# Designing a minibinder for a VRR-NUC domain protein

A methionine, flexible and nonpolar, sits between a proline and a pair of arginines on a strand of the target, a VRR-NUC domain-containing protein from Thomasclavelia. The binder is a 90-residue miniprotein built from helices and strands.

Target sequence: MNPETKLQNEIMVKMSELGCIPMRRNVGLFYTQNMIPIHIGTEGEPDIEIICPNGKVLWYEIKTKKGVTRDKQDRFHNELRKLGHLVFVVRSVEQAEQIYNTYVGQTT

Starting binder sequence: SRERRLRRFARRAGAQFKRENFPDARPRFRRRVVGGHVFFVDIFPGRRVTTVAVFALTRRGRFFPVEVFYRSGKRHLLRIILRRLARKLQ

In silico complex, binder last:
Amino acid sequence: MNPETKLQNEIMVKMSELGCIPMRRNVGLFYTQNMIPIHIGTEGEPDIEIICPNGKVLWYEIKTKKGVTRDKQDRFHNELRKLGHLVFVVRSVEQAEQIYNTYVGQTT
Amino acid sequence: SRERRLRRFARRAGAQFKRENFPDARPRFRRRVVGGHVFFVDIFPGRRVTTVAVFALTRRGRFFPVEVFYRSGKRHLLRIILRRLARKLQ
């Protein structure tokens, strides 16, 4: 399992423990010989959509220290932000939780 | 039929998902109807987190696989997420 996928899994676990419902496009599941990659929505969509309390949705693009966003990701992330969506590039579990605490983590 | 085609895909894709991620598990394979859409799901309970492979068709008939995580014991969350996915499939 590559480092980026490991980090994604750790972040999904943490967000689940915080009471959110993270969802991942499972592109790795469907790259076998008999399966065609299936795209939901627009190319460049962030890796993880996270349904959070209080009607909030977080979008996380997960990158390791060496990982960079690509041009198509940058364009799509910017369009989401223009529409008012909460889109972040996240490089650690601590950062993922800090974002949650800032934008979602209120009482109850 | 659309549903039969989806079920076949879900069985094959679910078997692949199991082999890669949960080789020793005995997942619960379920059919759900939410928001007018049929979903097939493979549920893999874990100690802290439950993983679900979700399979649907888009309105154009393309396969739509999604991996969902939630805190174990909170099975009601699956229905909530399926409702959200159903809105995306409109």
């Amino acid at each position: 399992m590559n480092p980026e996928t490991k980090l994604q899994n750790e972040i999904m676990v943490k967000m689940s423990e915080l009471g959110c419902i993270p969802m991942r496009r499972n592109v790795g599941l469907f790259y076998t010989q008999n399966m065609i990659p299936i795209h939901i929505g627009t190319e460049g969509e962030p890796d993880i959509e996270i349904i959070c309390p209080n009607g909030k949705v977080l979008w996380y693009e997960i990158k390791t220290k060496k990982g960079v966003t690509r041009d198509k990701q940058d364009r799509f992330h910017n369009e989401l932000r223009k529409l008012g969506h909460l889109v972040f590039v996240v490089r650690s579990v601590e950062q993922a939780e800090q974002i949650y605490n800032t934008y979602v983590g209120q009482t109850t | 039929s659309r549903e039969r085609r989806l079920r076949r895909f879900a069985r094959r894709a679910g078997a692949q998902f199991k082999r890669e991620n949960f080789p020793d598990a005995r997942p619960r394979f379920r059919r759900r109807v939410v928001g007018g859409h049929v979903f097939f799901v493979d549920i893999f309970p874990g100690r802290r987190v439950t993983t679900v492979a979700v399979f649907a068709l888009t309105r154009r008939g393309r396969f739509f696989p999604v991996e969902v995580f939630y805190r174990s014991g909170k099975r009601h969350l699956l229905r909530i997420i399926l409702r959200r996915l159903a809105r995306k499939l409109q």

All structures and effects on binding described here are computed, and however believable, none has been measured.

Each variant is compared with the current lead, the best design up to that point, and its swaps carry forward only if it takes the lead. Swaps are always in the binder, and target residues are identified as such.

## Strand 4 and its neighbours

What does p.Phe69Met, on strand 4, do to the starting design?

Result: The variant ranks far better and becomes the current lead. The start has no reliable placement on the target, whereas Met69 now nestles against target Met12, Val13 and Pro22, with a hydrogen bond between its backbone and that of Pro22. A flexible side chain probably fits this junction of helix and strand more easily than a rigid ring.

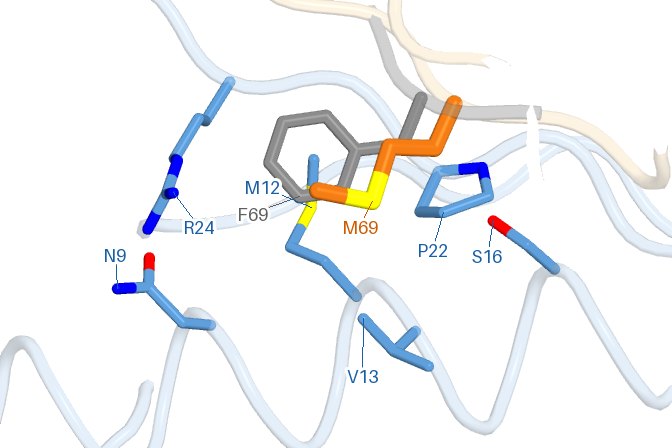
The p.Phe69Met swap, with the old side chain gray, the new one orange, and target residues including Met12, Val13 and Pro22 blue. Only one of the repeated predictions is pictured each time, with dashes for its possible hydrogen bonds; the text goes by what most predictions agree on, which may be fewer bonds.

How does p.Val49Ile on strand 3 fare with p.Pro65Ala and p.Val66Arg on strand 4?

Result: The modelled interface improves, and all three swaps carry forward. Ile49 keeps valine's contact with target Ser16 and also reaches Glu17. Position 65 moves from target Val27 to Tyr31, and Arg66 rests against target Arg25, which valine only grazes. Longer side chains and a strand freed of proline may help, but their contributions cannot be separated.

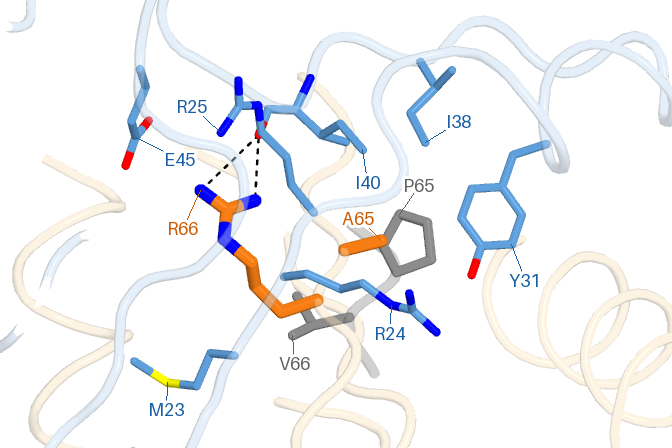
The p.Pro65Ala and p.Val66Arg swaps with target Arg24, Arg25 and Tyr31.

## The helices and the rim of the site

Does p.Arg12Leu, in helix 1, alter the ranking?

Result: It stays about the same. Arg12 has no consistent partner in the current lead, while Leu12 meets target Thr32. Binder Ala13 and Gln16 also gain contacts, but binder Phe63 loses target Ile38, so gains and losses may cancel.

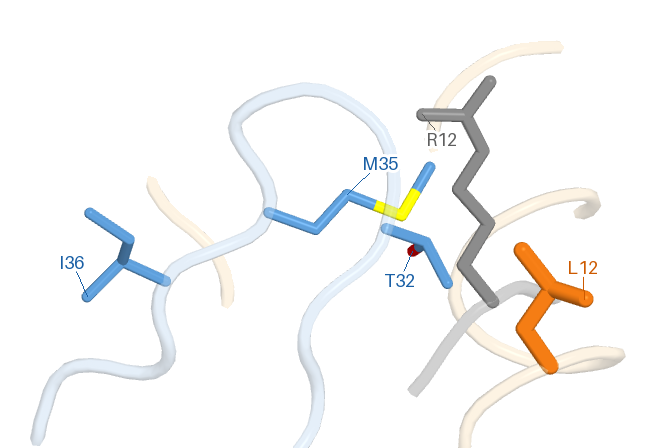
The p.Arg12Leu swap with target Thr32, Met35 and Ile36.

What follows from p.Leu85Ile in helix 2?

Result: The predicted effect is neutral. Both side chains lie against target Met23, which apparently accepts either branching pattern in a nonpolar partner of this size. Added contacts from binder Arg66 and Ile81 to that methionine bring no clear advantage.

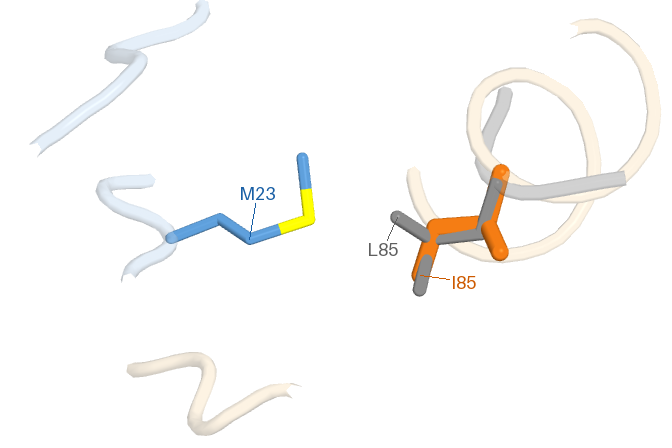
The p.Leu85Ile swap beside target Met23.

What happens with p.Phe9Leu in helix 1, p.Arg48Lys in a loop and p.Phe63Val on strand 4?

Result: The variant roughly ties with the current lead. Position 9 leaves target Ile38 and only brushes Tyr31, while Val63 keeps phenylalanine's contact with Ile38. Lys48 gives up arginine's salt bridge to target Glu17, suggesting that this charge pair is dispensable.

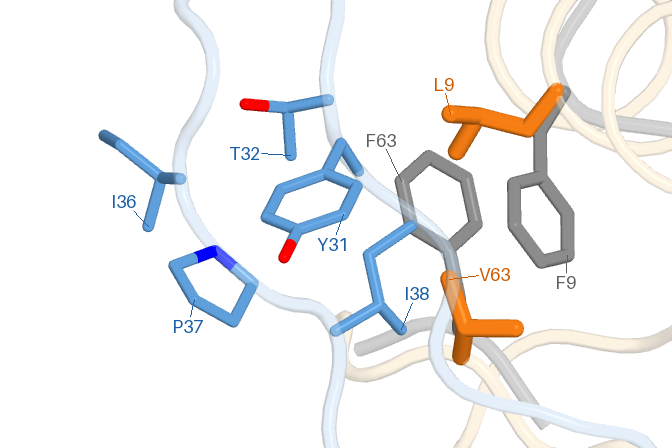
The p.Phe63Val and p.Phe9Leu swaps with target Tyr31 and Ile38.

How does the design respond to p.Gln16Ala in helix 1?

Result: Its standing hardly moves. Gln16 lies against target Phe30, whereas Ala16 meets target Gln33. Binder Ala13 and Phe55 take up contact with Phe30, perhaps covering for the shortened side chain.

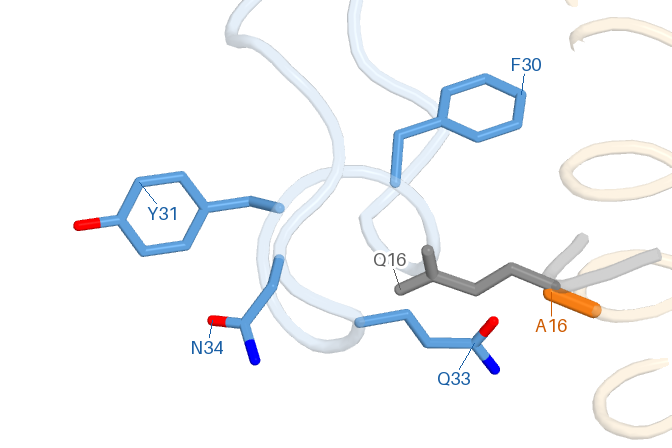
The p.Gln16Ala swap with target Phe30 and Gln33.

Where does p.Leu85Tyr, in helix 2, place the design?

Result: It ranks worse. Tyrosine touches target Met23 as leucine does, but binder Ile49 loses target Glu17. Since isoleucine is tolerated at position 85, the larger, polar-tipped ring may sit less comfortably on the methionine than a compact aliphatic group.

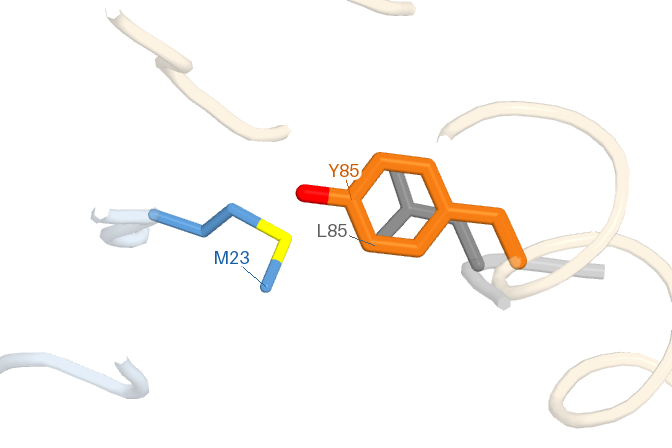
The p.Leu85Tyr swap beside target Met23.

What comes of removing a charge from helix 1 with p.Glu20Gln?

Result: The ranking is essentially unchanged. Neither side chain has a lasting contact with the target, which probably explains the indifference. Elsewhere, binder Ala13 and Phe55 gain target Phe30, while binder Ile49 loses target Glu17.

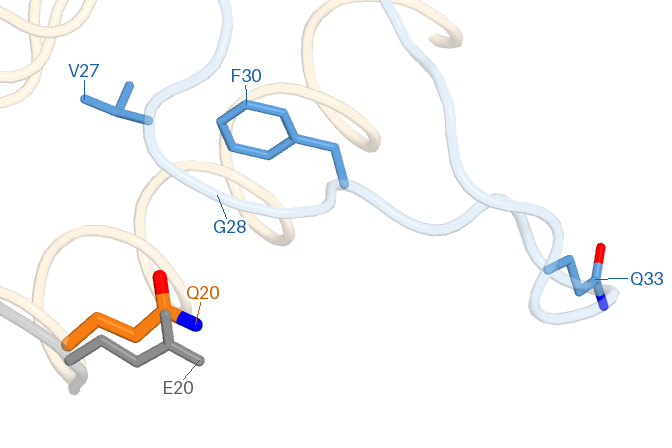
The p.Glu20Gln swap with target Val27, Phe30 and Gln33.

How does p.Phe9Met, also in helix 1, compare?

Result: The modelled interface holds about level. Phe9 leans on target Ile38 and Met9 on target Met35, so one nonpolar contact replaces another, apparently of similar worth.

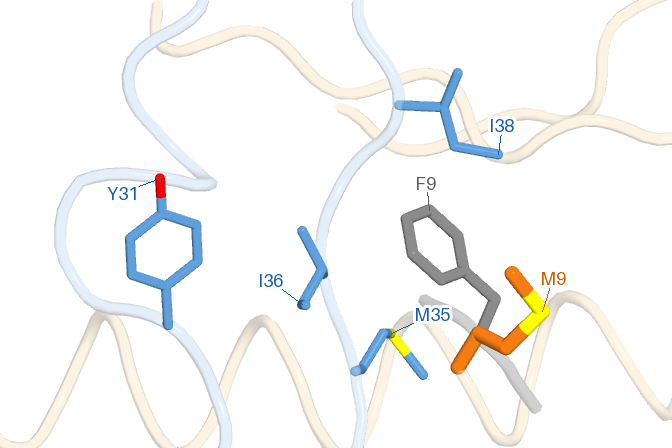
The p.Phe9Met swap with target Met35 and Ile38.

## The beginning of strand 4

What is the joint effect of p.Arg62Phe, p.Ala65Pro and p.Arg66Val?

Result: The predicted effect is negative. Unlike Arg62, which has no stable partner, Phe62 settles against target Thr32, Ile38 and Ile40, though binder Phe63 loses Ile38. The restored Pro65 and Val66 merely skim the surface, giving up close contact with target Tyr31 and Arg25, and binder Lys88 comes near the like charge of target Arg25. This fits a preference for Ala65 and Arg66, although Phe62 could share the blame.

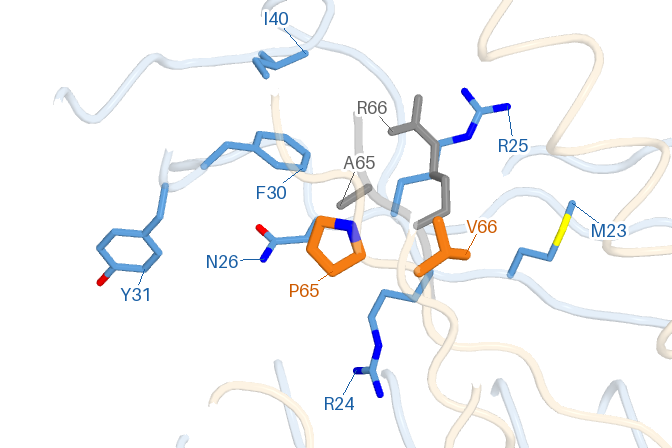
The p.Ala65Pro and p.Arg66Val swaps with target Met23, Arg24, Arg25 and Tyr31.

## Helix 2 and the adjoining strands

What does shortening a helix 2 side chain with p.Ile81Ala do?

Result: The variant ranks better and takes over as the current lead. Ile81 presses on target Ile21, whereas Ala81 only lightly touches target Ile21, Met23 and Ile51. Its neighbours gain instead: binder Ile80 reaches target Ile21 and Ile51, and binder Arg84 reaches target Val57. The smaller residue plausibly lets the helix settle onto this nonpolar face of the target's sheet.

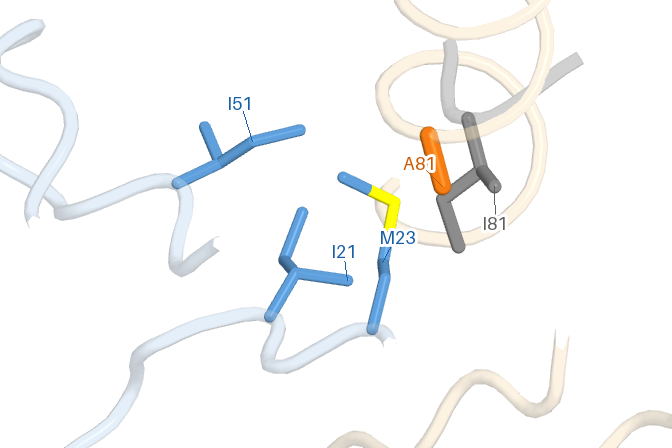
The p.Ile81Ala swap with target Ile21, Met23 and Ile51.

How do the strand swaps p.Ile49Asn and p.Phe63Pro combine with p.Arg84His in helix 2?

Result: Together they make little difference. Asn49 trades packing against target Ser16 and Glu17 for a hydrogen bond to Ser16, and Pro63 firms up a faint contact with target Ile38. His84 replaces the salt bridge to target Glu49 with a hydrogen bond, keeps target Ile51 and exchanges Val57 for Met23. These look like roughly even trades.

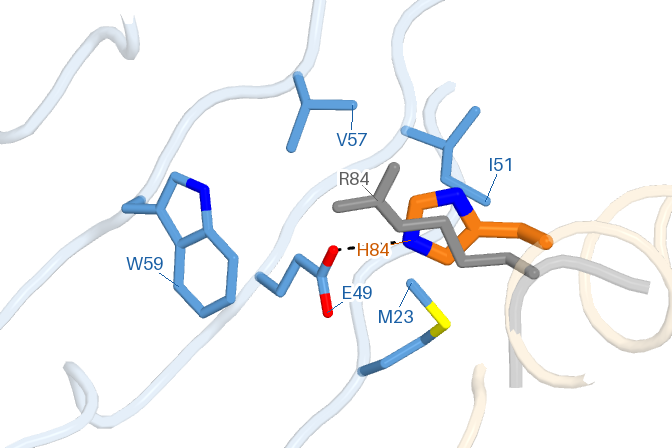
The p.Arg84His swap with target Met23, Glu49, Ile51 and Val57.

Does a larger side chain on strand 4, p.Ala65Leu, change anything?

Result: The design ranks much as before. In the current lead, Ala65 just grazes target Arg25 and Asn26, while Leu65 reaches target Phe30 and Ile38. The contacts do not explain why this extra nonpolar packing earns nothing.

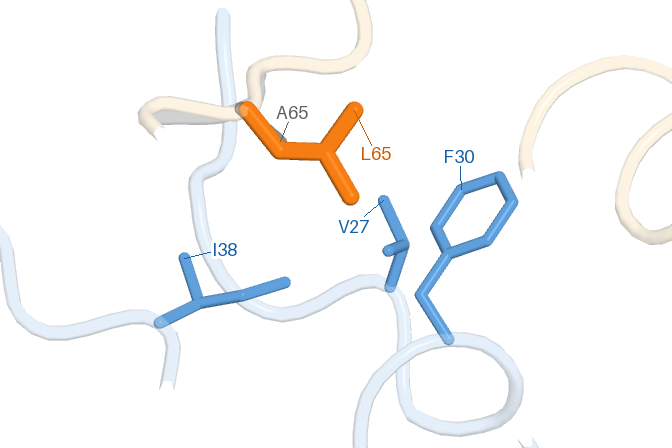
The p.Ala65Leu swap with target Val27, Phe30 and Ile38.

What about p.Ala65Gly and p.Arg71Phe on strand 4, with p.Leu77Ile in helix 2?

Result: The variant ranks far worse, with no dependable binding pose. In the current lead, Leu77 sits on target Ile21, while Ala65 and Arg71 make only glancing contacts. Glycine could loosen the strand, phenylalanine may suit the polar surroundings of target Ser16 and Glu17 poorly, and isoleucine could strain the helix. None is tested alone.

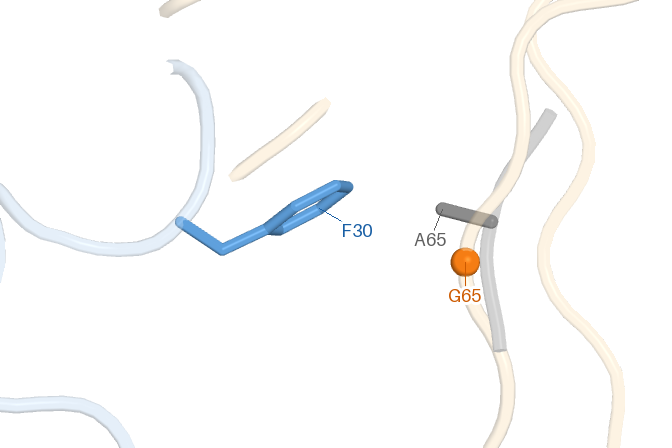
The p.Ala65Gly swap near target Phe30, with the variant overlaid on the earlier design's pose.

How does p.Arg71Gln, on strand 4, perform?

Result: No clear change is predicted. Arg71 skims target Ser16, Glu17 and Gly19, whereas Gln71 forms a hydrogen bond to the backbone of Glu17. A positive charge therefore seems unnecessary here.

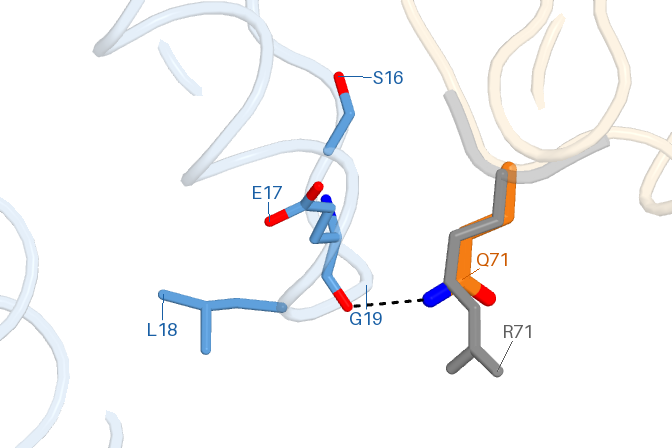
The p.Arg71Gln swap with target Ser16, Glu17 and Gly19.

What does the helix 2 swap p.Arg84His do by itself?

Result: It ranks alongside the current lead. Histidine again offers target Glu49 a hydrogen bond in place of a salt bridge and touches target Met23 instead of Val57. Binder Ala65 gains target Val27, while binder Ile80 loses target Ile51. The glutamate appears to accept either polar partner.

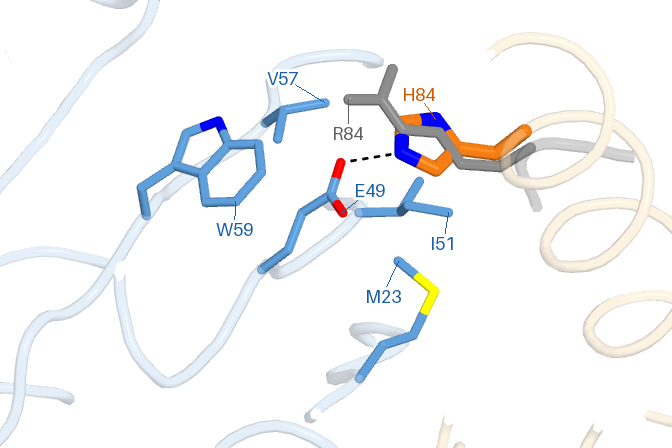
The lone p.Arg84His swap with target Met23, Glu49 and Ile51.

## Across the centre and the rim

Where do p.Ala13Arg in helix 1, p.Phe55Gln on strand 3 and p.Ala81Tyr in helix 2 leave the design?

Result: The predicted effect is strongly negative, and the binder can no longer be placed with confidence. In the current lead, Ala13 and Phe55 brush target Leu29, and Ala81 faces the target's sheet. Crowding by Tyr81 would agree with alanine outranking isoleucine there, but the new polar side chains near target Leu29 may also be responsible.

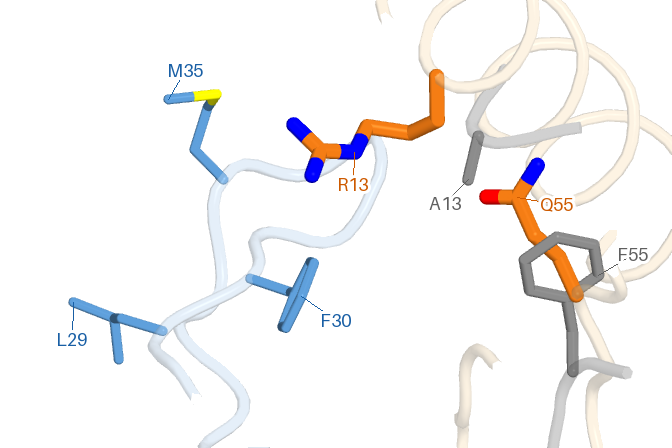
The p.Ala13Arg and p.Phe55Gln swaps with target Leu29, Phe30 and Met35.

What happens when p.Arg71Glu on strand 4 joins p.Arg84Ile and p.Leu85Arg in helix 2?

Result: The modelled interface deteriorates sharply, and the binder shifts position. Ile84 keeps target Ile51 but loses Glu49 and Val57. Arg85 takes over the salt bridge to target Glu49 while still touching Met23, and Glu71 retains only a faint contact with target Ser16. A charge beside the nonpolar methionine, or repulsion between binder Glu71 and target Glu17, could contribute, though no cause is isolated.

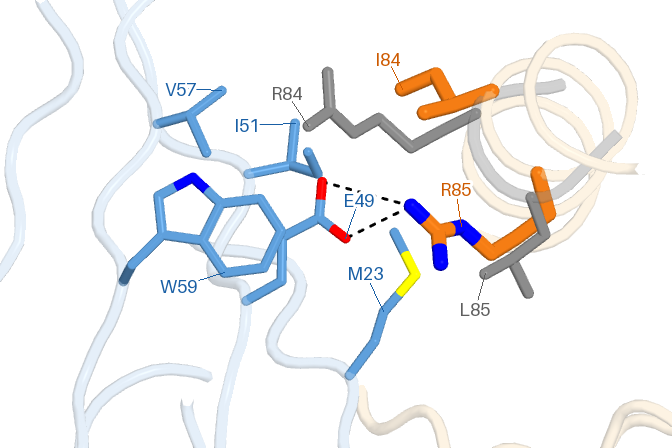
The p.Arg84Ile and p.Leu85Arg swaps with target Met23, Glu49, Ile51 and Val57.

How does a variant carrying p.Gln16Trp in helix 1, p.Ile49His on strand 3 and p.Arg84Ser in helix 2 rank?

Result: It comes out about even. Trp16 keeps glutamine's contact with target Leu29, adds Phe30 and forms a hydrogen bond to Gln33. Position 49 moves from target Ser16 and Glu17 to Val13. Ser84 scarcely reaches the target's sheet and loses the salt bridge, so gains at the rim may be offsetting a loss at the centre.

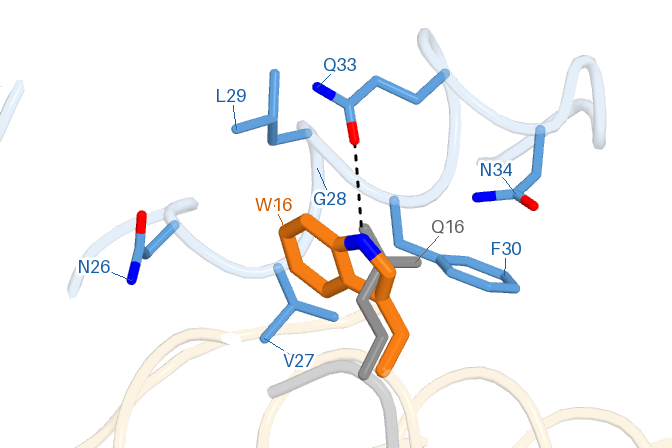
The p.Gln16Trp swap with target Leu29, Phe30 and Gln33.

## The interface as a whole

The best design combines p.Phe69Met, p.Val49Ile, p.Pro65Ala, p.Val66Arg and p.Ile81Ala. It ranks far better than the start, and its interface is predicted with confidence.

Final binder sequence: SRERRLRRFARRAGAQFKRENFPDARPRFRRRVVGGHVFFVDIFPGRRITTVAVFALTRRGRFFAREVMYRSGKRHLLRIALRRLARKLQ

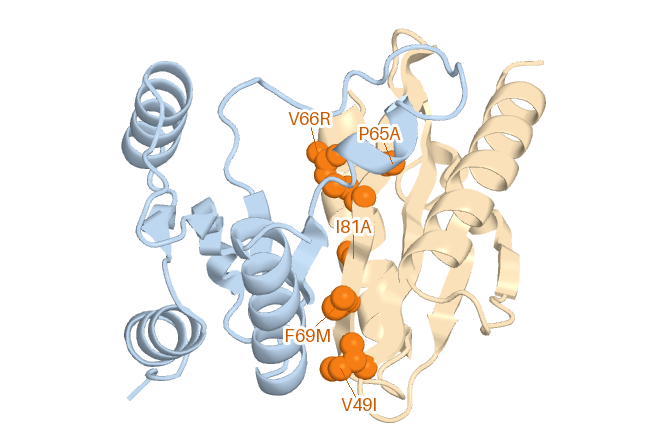
The whole final complex, with the target pale blue, the binder pale orange and side chains that differ from the start as orange spheres.

The predictions favor a binder that pairs a strand with the target's sheet. Binder Glu67 and Met69 form backbone hydrogen bonds with target Arg24 and Pro22, respectively, and Glu67 adds a salt bridge to Arg24. The clearest preference is for flexible methionine over phenylalanine at position 69, against target Met12 and Val13. Binder Ile49, Ala65 and Arg66 are favored as a group, with Arg66 lying along target Arg25 and bonding to the backbone of target Ile40.

On helix 2, the predictions favor a small residue at position 81 among aliphatic neighbours: binder Leu77 and Ile80 over target Ile21, and leucine or isoleucine at position 85 over target Met23. Binder Arg84 pairs with target Glu49, and binder Lys88 with target Glu45 and Glu49, although histidine serves about as well at position 84. Helix 1 covers target Leu29, Phe30 and Met35 and tolerates varied side chains at positions 9, 12 and 16, with no clear reward for extra contacts.

The modelled results argue against phenylalanine at binder position 69, bulk at 81 and tyrosine at 85. Proline or glycine at 65, valine at 66, phenylalanine or glutamate at 71 and arginine at 85 also merit caution, though the evidence against them comes only from combined swaps.